# Editing a minibinder against an alanyl-tRNA synthetase domain protein

The starting design is a 63-residue minibinder with three strands and two helices. Its third strand pairs with a target strand, while its helices rest against the target's helices. The target is an alanyl-tRNA synthetase class IIc N-terminal domain-containing protein from Lonsdalea, possibly just one domain of it.

Target sequence: MYDRNRSDSTLYRRDIAVFDKTVFYAESGGQTSDIGCINGNDVIDVQKKLGELFSVRNKKVNVSGVKINTRIIHTFSNDVDFNSGDKVKMKIDWGRRYKIMKHHTLSHFLFHAFNTVLNRYNVDIFLKGCSINEERASYSLTNKITDEQLAEIKNLLR

Starting design: MKKKYIFDFGGMIIEEEDGNSITFDFKDIDIEDILKLLERMKKDFSEKEYNYLKKEVLKLLKR

Computed backbone of the complex, before any changes:
């Protein structure tokens, strides 16, 4: 169970905030964000965003490859009852985070088994995309896996 | 049609109809059985990959 008792808050809106320190993991690499609560207010989404952009002649310019003031944006289901400058208590949904961690870790294990079998066919598999949540991990692959190949993978992992 | 494959350790692979997507469902697995499988496959991993995976699986057991 992951808790934090005294983070300094900054509200962007009554339902959007950042904090000086957070226990919430933001969405990254196809893996969904944590959920939980902050001072009893439900957090439904957490995103990592680049900070302020430079403005040149009324146009915002993002400098390629430069990370400027990255922020962890917490979105709440409802307006929150705390204000900027308030100290807050954070609590993640650990059961959900555990399931996400389980899918992430074990998918690496199984993906290695896929590559072990497919090397026998001179096929390299690469990820085109992934989506990881508490219920499943889904991957788009560069190559289809045949029924024969899948049977060999199952036998390897017995 | 979706195809489902269930491993002895309880994990499930679902092959999507397009053939290019695979979904893993590990809701019902016993993590201790995964450790046993990892030890059986130790020589199939590089030392760095094995150490990483073992540490991560042990974290799941401790919670």
């Amino acid at each position: 169970m992951y808790d934090r008792n005294r983070s300094d808050s900054t509200l962007y809106r009554r339902d959007i905030a950042v904090f000086d320190k957070t226990v919430f993991y933001a969405e990254s690499g196809g893996q969904t964000s944590d959920i939980g609560c902050i001072n009893g207010n439900d957090v439904i989404d957490v995103q990592k965003k680049l900070g302020e952009l430079f403005s040149v002649r009324n146009k915002k310019v993002n400098v390629s490859g430069v990370k400027i003031n990255t922020r962890i944006i917490h979105t709440f289901s409802n307006d929150v009852d705390f204000n900027s400058g308030d100290k807050v208590k954070m609590k993640i949904d650990w059961g959900r985070r555990y399931k996400i961690m389980k899918h992430h870790t074990l998918s690496h294990f199984l993906f290695h088994a896929f590559n072990t079998v497919l090397n026998r066919y001179n096929v390299d598999i690469f990820l085109k995309g992934c989506s990881i949540n508490e219920e499943r991990a889904s991957y788009s692959l560069t190559n289809k896996i045949t029924d024969e190949q899948l049977a060999e993978i199952k036998n390897l992992l017995r | 049609m979706k195809k489902k494959y269930i491993f002895d350790f309880g994990g499930m692979i679902i092959e999507e109809e397009d053939g290019n997507s695979i979904t893993f469902d590990f809701k019902d697995i016993d993590i201790e059985d995964i450790l046993k499988l990892l030890e059986r496959m130790k020589k199939d991993f590089s030392e760095k990959e094995y150490n990483y995976l073992k540490k991560e699986v042990l974290k799941l057991l401790k919670r």

Binder I22, F24 and F26 face a largely hydrophobic surface that includes target L106, L110 and F114. Binder L37, L38, M41 and L53 gather around target F109. All structures and binding changes here are computational predictions, not experimental observations. Each round is compared with the parent, the best design so far.

## Round 1: N to F at position 20, L to N at 37, R to A at 40

What happens when strand 3 gains a ring and helix 1 trades leucine and arginine for asparagine and alanine?

Result: The variant scores below the parent. F20 reaches target F114, I125, L141 and I145, but N37 lets go of target F109 and L157, and A40 loses the hydrogen bond to target R158's backbone. The helix losses may outweigh the new packing.

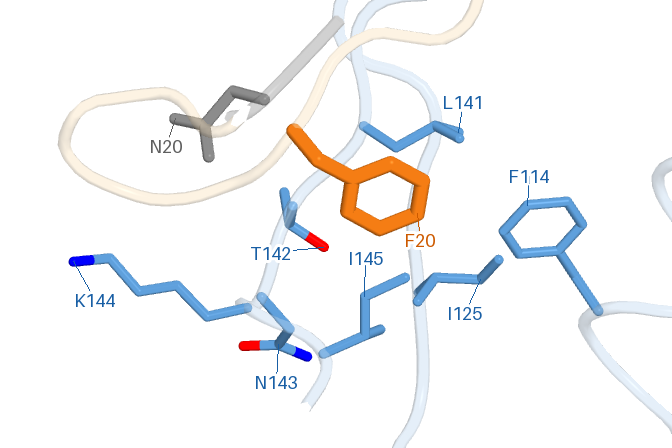
N to F at position 20, old side chain gray and new orange, with target residues including F114, L141 and I145 in blue. Only one of the repeated predictions is pictured each time, with dashes for its possible hydrogen bonds; the text follows the consensus of the predictions, so the two can differ.

## Round 2: I to L at position 22, E to R at 56, L to N at 60

How does an isomer in strand 3 combine with a charge reversal and an amide in helix 2?

Result: Predicted binding is weaker, and the variant cannot be placed reliably. In the parent, I22 meets target F114 and L141, E56 grazes target T105, and L60 nestles among target Y98, M101, K102 and T105. A polar amide may suit that last site poorly.

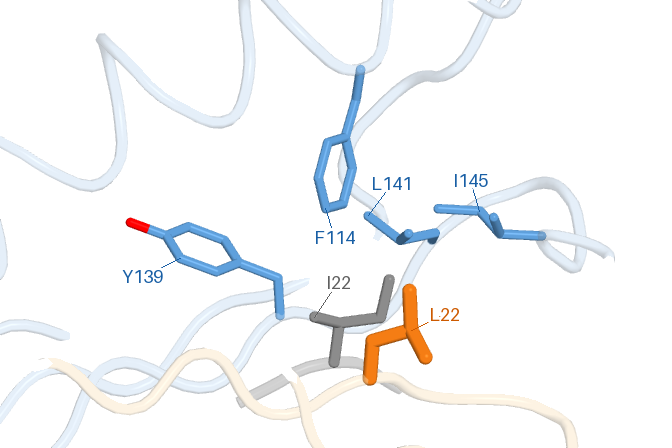
I to L at position 22, laid onto the parent's pose, near target F114, Y139 and L141.

## Round 3: I to E at position 29, I to W at 31

What do a charge in the loop and a bulky ring in helix 1 bring?

Result: The pair underperforms in silico, leaving the binding geometry uncertain. The parent's I29 lies against target L106, whereas I31 only brushes target Y98. Putting a carboxylate beside leucine is one plausible cost.

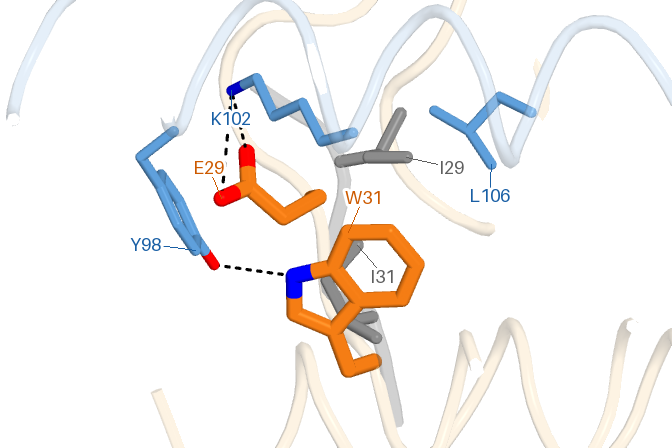
I to E at position 29 and I to W at 31, near target Y98, K102 and L106.

## Round 4: N to S at position 20, I to M at 31, M to V at 41

What follows from shortening a strand 3 side chain and reshaping two in helix 1?

Result: This design scores far below the parent, with no dependable pose. Valine, shorter and less suited to helices, may forfeit M41's contact with target F109 and L157. Yet N20, backbone-paired with target L141, and the peripheral I31 change too, so the cause stays open.

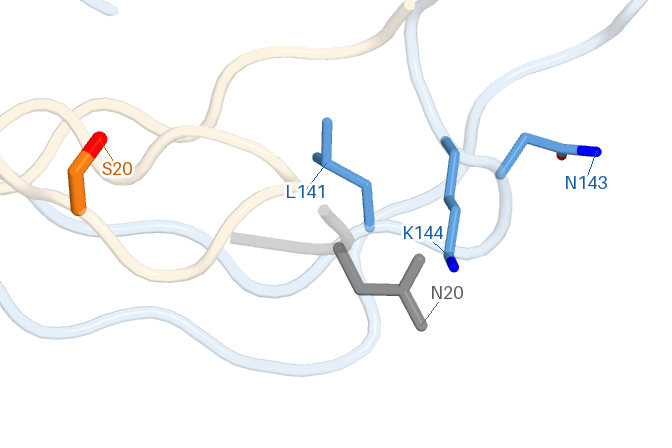
N to S at position 20, laid onto the parent's pose, near target L141, N143 and K144.

## Round 5: I to V at position 13, F to L at 26, L to K at 60

How do smaller hydrophobic side chains on the strands fare alongside a lysine in helix 2?

Result: Predicted binding is much weaker, and no trustworthy arrangement emerges. In the parent, I13 touches target F114, F26 covers target H103, L106 and L110, and L60 sits by target M101. The edits may loosen several nonpolar patches at once.

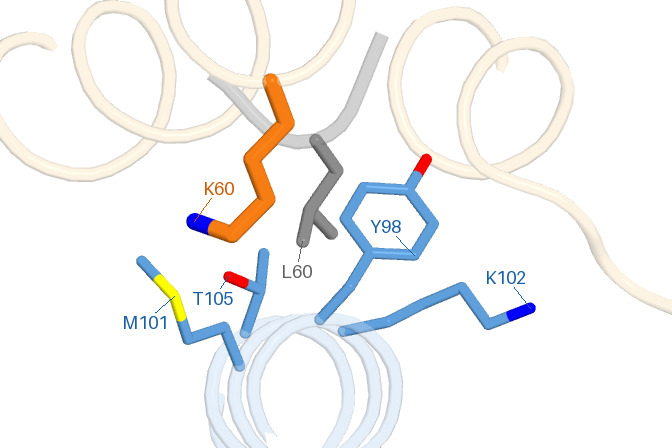
L to K at position 60, with target Y98, M101, K102 and T105.

## Round 6: N to S at position 20, D to F at 25

What if strand 3 takes a serine and exchanges an acid for a ring?

Result: The variant underperforms heavily in silico, and its placement is unresolved. D25 only skims target H103 and E135, and serine could in principle keep N20's backbone bond to target L141. These contacts do not explain the drop.

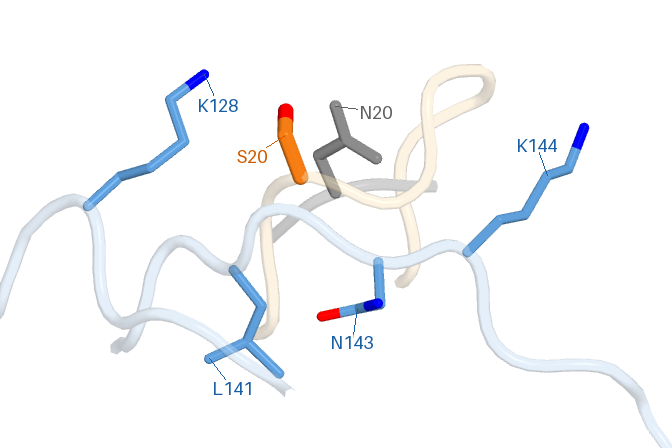
N to S at position 20, with target K128, L141, N143 and K144.

## Round 7: F to Y at position 9

What does one added hydroxyl do in the loop after strand 1?

Result: The edit scores above the parent and is carried forward. F9 scarcely reaches target L157, but Y9 hydrogen-bonds to its backbone and rests against target L157 and R158. The hydroxyl probably anchors a previously loose ring. Nearby, binder F7 also gains contact with target R158.

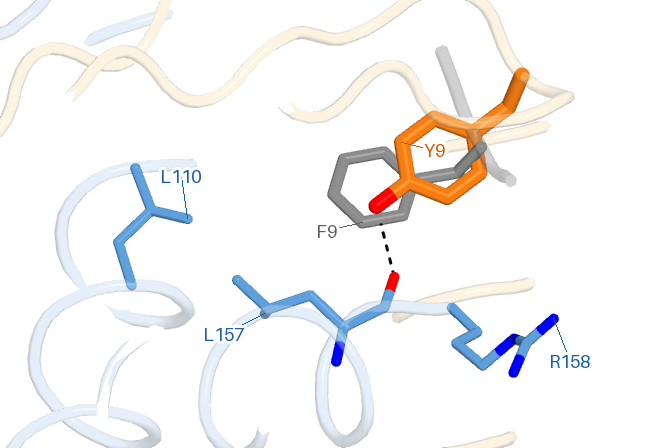
F to Y at position 9, with target L110, L157 and R158.

## Round 8: Y to L at position 5, F to Q at 7

What happens when strand 1 swaps its rings for leucine and glutamine?

Result: Predicted binding weakens. Y5 lies against target L150 and K154, and F7 against target K154, L157 and R158. Afterward, L5 has no lasting contact and Q7 merely grazes target K154. Broad rings seem to cover this surface better.

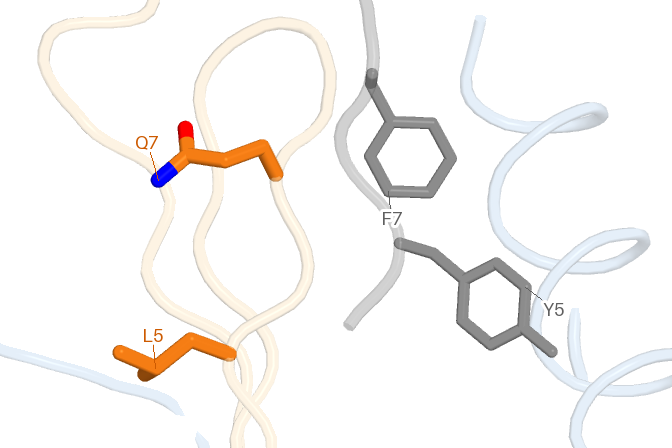
Y to L at position 5 and F to Q at 7, with the parent laid onto the new pose and no target residue near enough to draw.

## Round 9: F to L at position 24, L to M at 37

How does a smaller side chain in strand 3 work with a more flexible one in helix 1?

Result: Together they outperform the parent in silico, and both stay. L24 keeps target L110 and F114 and adds target L157, while M37 keeps target F109 and releases L157.

The strand pairing also shifts: binder position 24 moves its backbone bond from target A137 to Y139, and binder I22 from target Y139 to L141. Binder T23 now hydrogen-bonds to target S140, and binder D25 forms a salt bridge with target R136. This new alignment may explain the gain, though neither edit is tested alone.

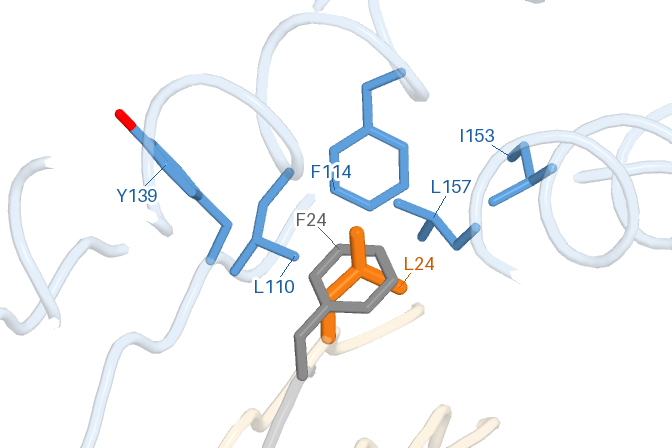
F to L at position 24, with the parent laid onto the new pose, near target L110, F114, Y139 and L157.

## Round 10: Y to F at position 5

What changes when this strand 1 ring sheds its hydroxyl?

Result: It scores below the parent. Either ring contacts target K154, so local packing offers no explanation. Farther away, the strand pairing slips back toward its earlier alignment and binder T23 loses its bond to target S140, which may be the cost.

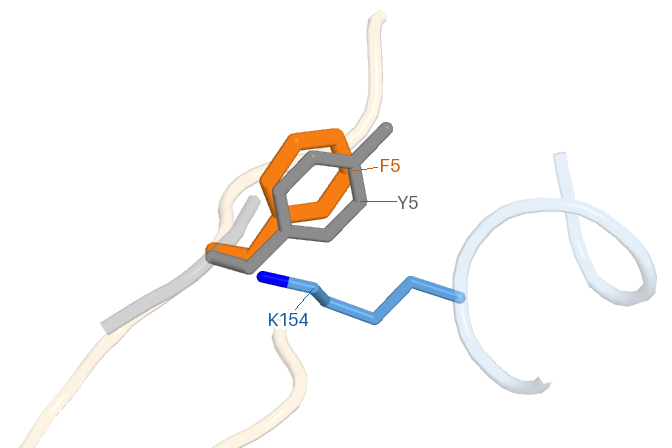
Y to F at position 5, with the parent laid onto the new pose, beside target K154.

## Round 11: T to L at position 23, I to L at 34, R to N at 63

How do leucines in strand 3 and helix 1 fare with a shorter terminal residue?

Result: Weaker binding is predicted. L23 cannot make threonine's side-chain hydrogen bond to target S140, and N63 gives up target Y98 for a glancing touch on W94. L34 retains target K102, L106 and F109, making the other edits likelier causes.

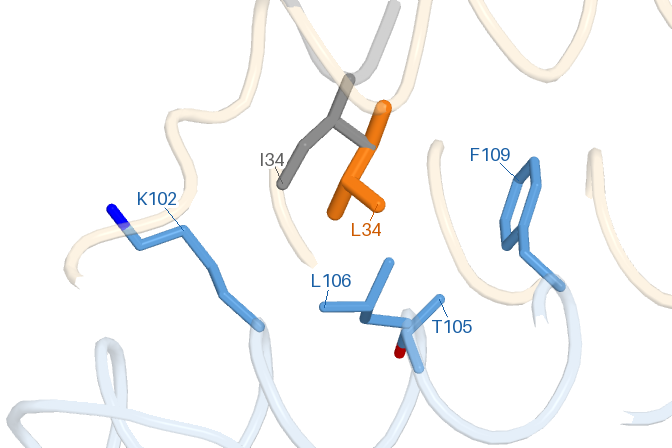
I to L at position 34, with target K102, T105, L106 and F109.

## Round 12: Y to F at position 52

What does removing a hydroxyl do in helix 2?

Result: The edit underperforms in silico. Both rings lean on target H108, and packing shifts elsewhere around target L106 and F109. Tyrosine may offer the histidine a polar partner, although the parent shows no such bond.

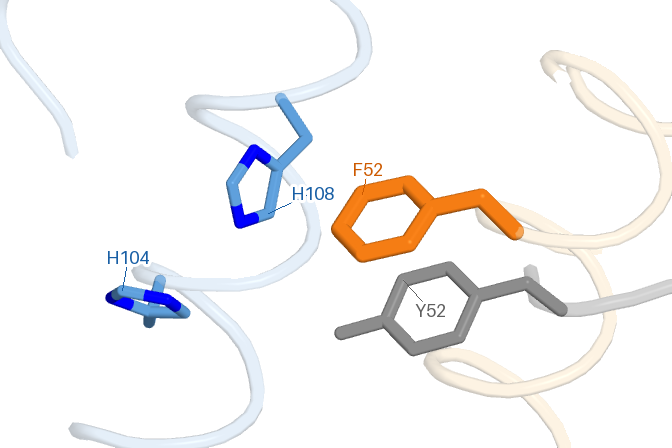
Y to F at position 52, with target H104 and H108.

## Round 13: S to V at position 21, I to L at 34, Y to F at 52

What if that same edit comes with valine in strand 3 and leucine in helix 1?

Result: The combination scores far below the parent. V21, like serine, makes only faint contact, and F52 stays on target H108. L34 holds target L106 but loses K102 and F109, and binder D28 loses its salt bridge to target K102. A looser fit along this target helix may add to the cost of F52.

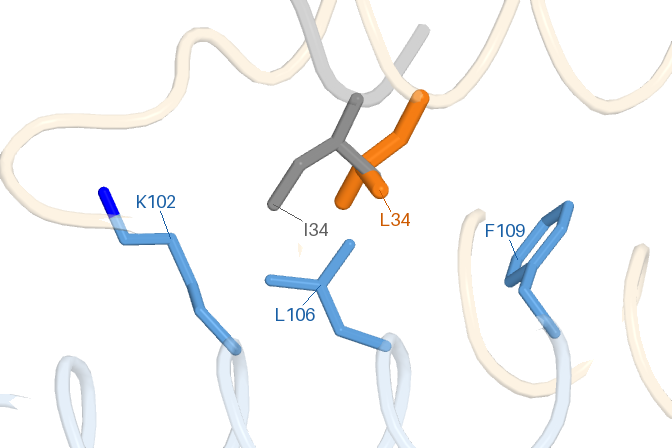
I to L at position 34, with target K102, L106 and F109.

## Round 14: T to L at position 23, Y to F at 52

And what if F52 is paired with a leucine in strand 3?

Result: Predicted binding is far weaker than the parent's. F52 again meets target H108, while L23 exchanges the hydrogen bond to target S140 for contact with target R136. Since F52 alone costs less, threonine appears to matter here.

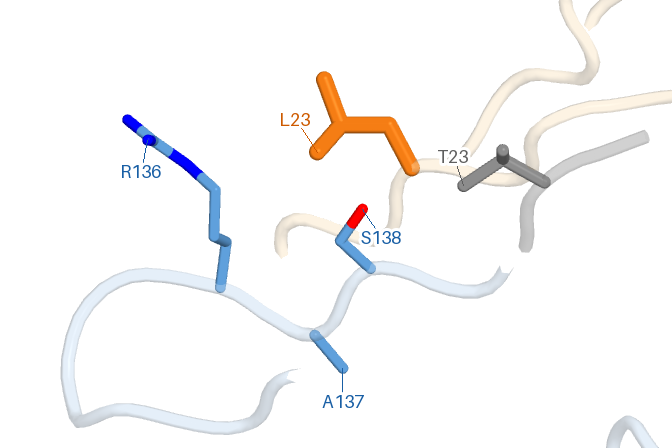
T to L at position 23, with the parent laid onto the new pose, near target R136, A137 and S138.

## Round 15: S to V at position 21, I to L at 34, F to L at 45

How do V21 and L34 behave with a leucine in the loop between the helices?

Result: This trio outperforms the parent in silico and is carried forward. V21 rests against target K128, and L34 against target T105, L106 and F109. L45 largely withdraws from target F109 and H112, while binder I29 gains packing with target K102 and H103.

Round 13 shares V21 and L34, so the difference lies in keeping Y52, introducing L45, or both. Perhaps the smaller loop residue lets the helices settle differently.

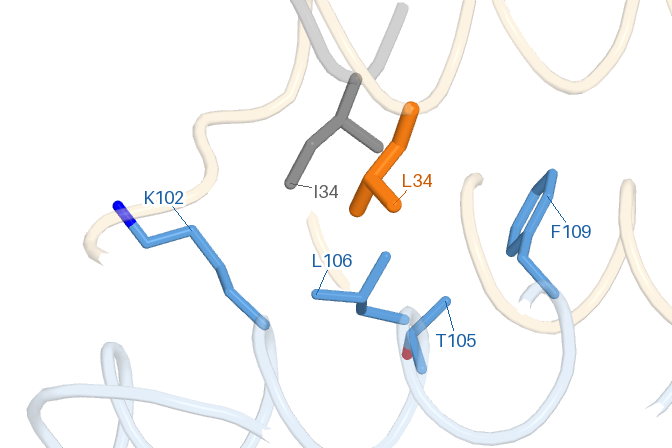
I to L at position 34, beside target K102, T105, L106 and F109.

## Round 16: N to T at position 20, T to L at 23, F to Y at 26

What comes of redistributing hydroxyls along strand 3?

Result: The design scores far below the parent. The pose shifts, and T20 gains bonds to the backbone of target L141 and N143, but L23 loses the bond to target S140. Y26 leaves target L110 and L157 for K102 and H103, and no longer pairs with target A137. Its hydroxyl may fit the hydrophobic site poorly, though the edit is not isolated.

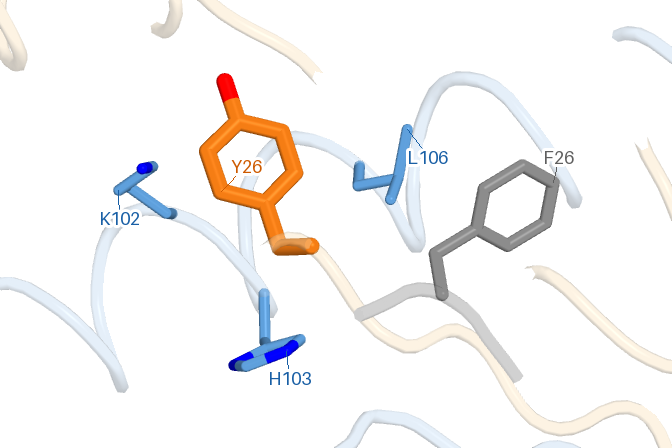
F to Y at position 26, with the parent laid onto the new pose, near target K102, H103 and L106.

## Round 17: D to A at position 25

What happens when a strand 3 acid is trimmed to a methyl group?

Result: Much weaker binding is predicted. A25 still touches target R136 but cannot form aspartate's salt bridge, and binder I22 loses its backbone bond to target L141. The charge pair probably helps hold the strand in place.

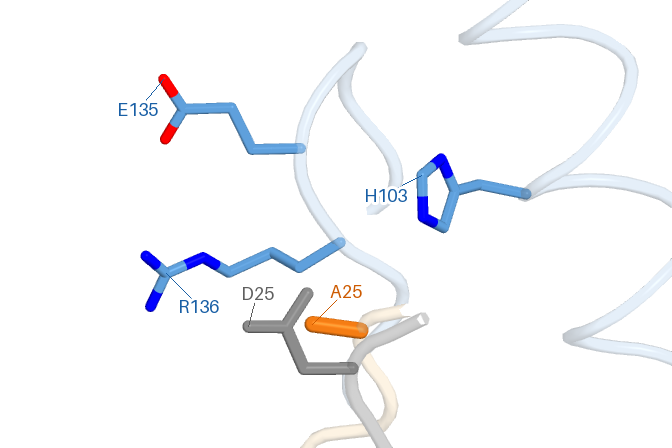
D to A at position 25, with the parent laid onto the new pose, near target H103, E135 and R136.

## The resulting design

The best design comes from round 15 and scores far above the start, with an interface predicted with confidence. It carries F to Y at position 9, S to V at 21, F to L at 24, I to L at 34, L to M at 37 and F to L at 45.

Final sequence: MKKKYIFDYGGMIIEEEDGNVITLDFKDIDIEDLLKMLERMKKDLSEKEYNYLKKEVLKLLKR

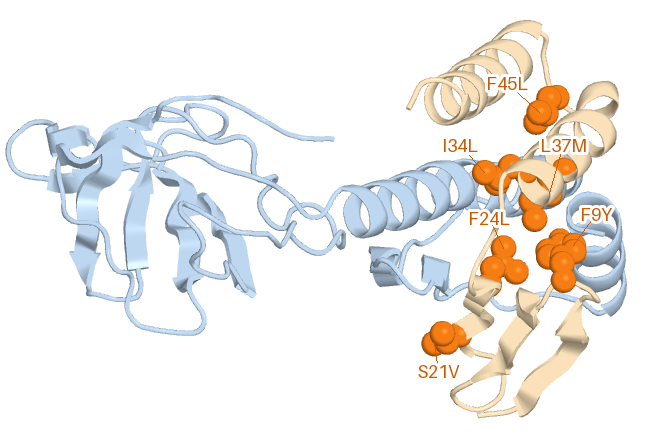
The final complex, with the target pale blue, the binder pale orange and side chains that differ from the start as orange spheres.

## What does this target want from a binder?

The predictions favor a binder strand paired with target A137, Y139 and L141, with alternating chemistry. Hydrophobic I22, L24 and F26 cover the surface around target L106, L110, F114 and L157. Between them, T23 offers a hydroxyl to target S140, and D25 a negative charge to target R136.

On the binder's helices, the predictions favor nonpolar L34, M37, L38, M41 and L53 around target F109, with L60 by target M101 and Y52 on target H108, now hydrogen-bonded to it. Binder I29 adds nonpolar contact with target L106. Aromatic Y5 and F7 cover target K154, and Y9 bonds to the backbone of target L157.

Single edits argue against removing the binder's charge at 25 or its hydroxyls at 5 and 52. Combined edits argue, less directly, against leucine at 23, losing the rings at 5 and 7, replacing F26, or putting polar side chains at 29, 37 and 60.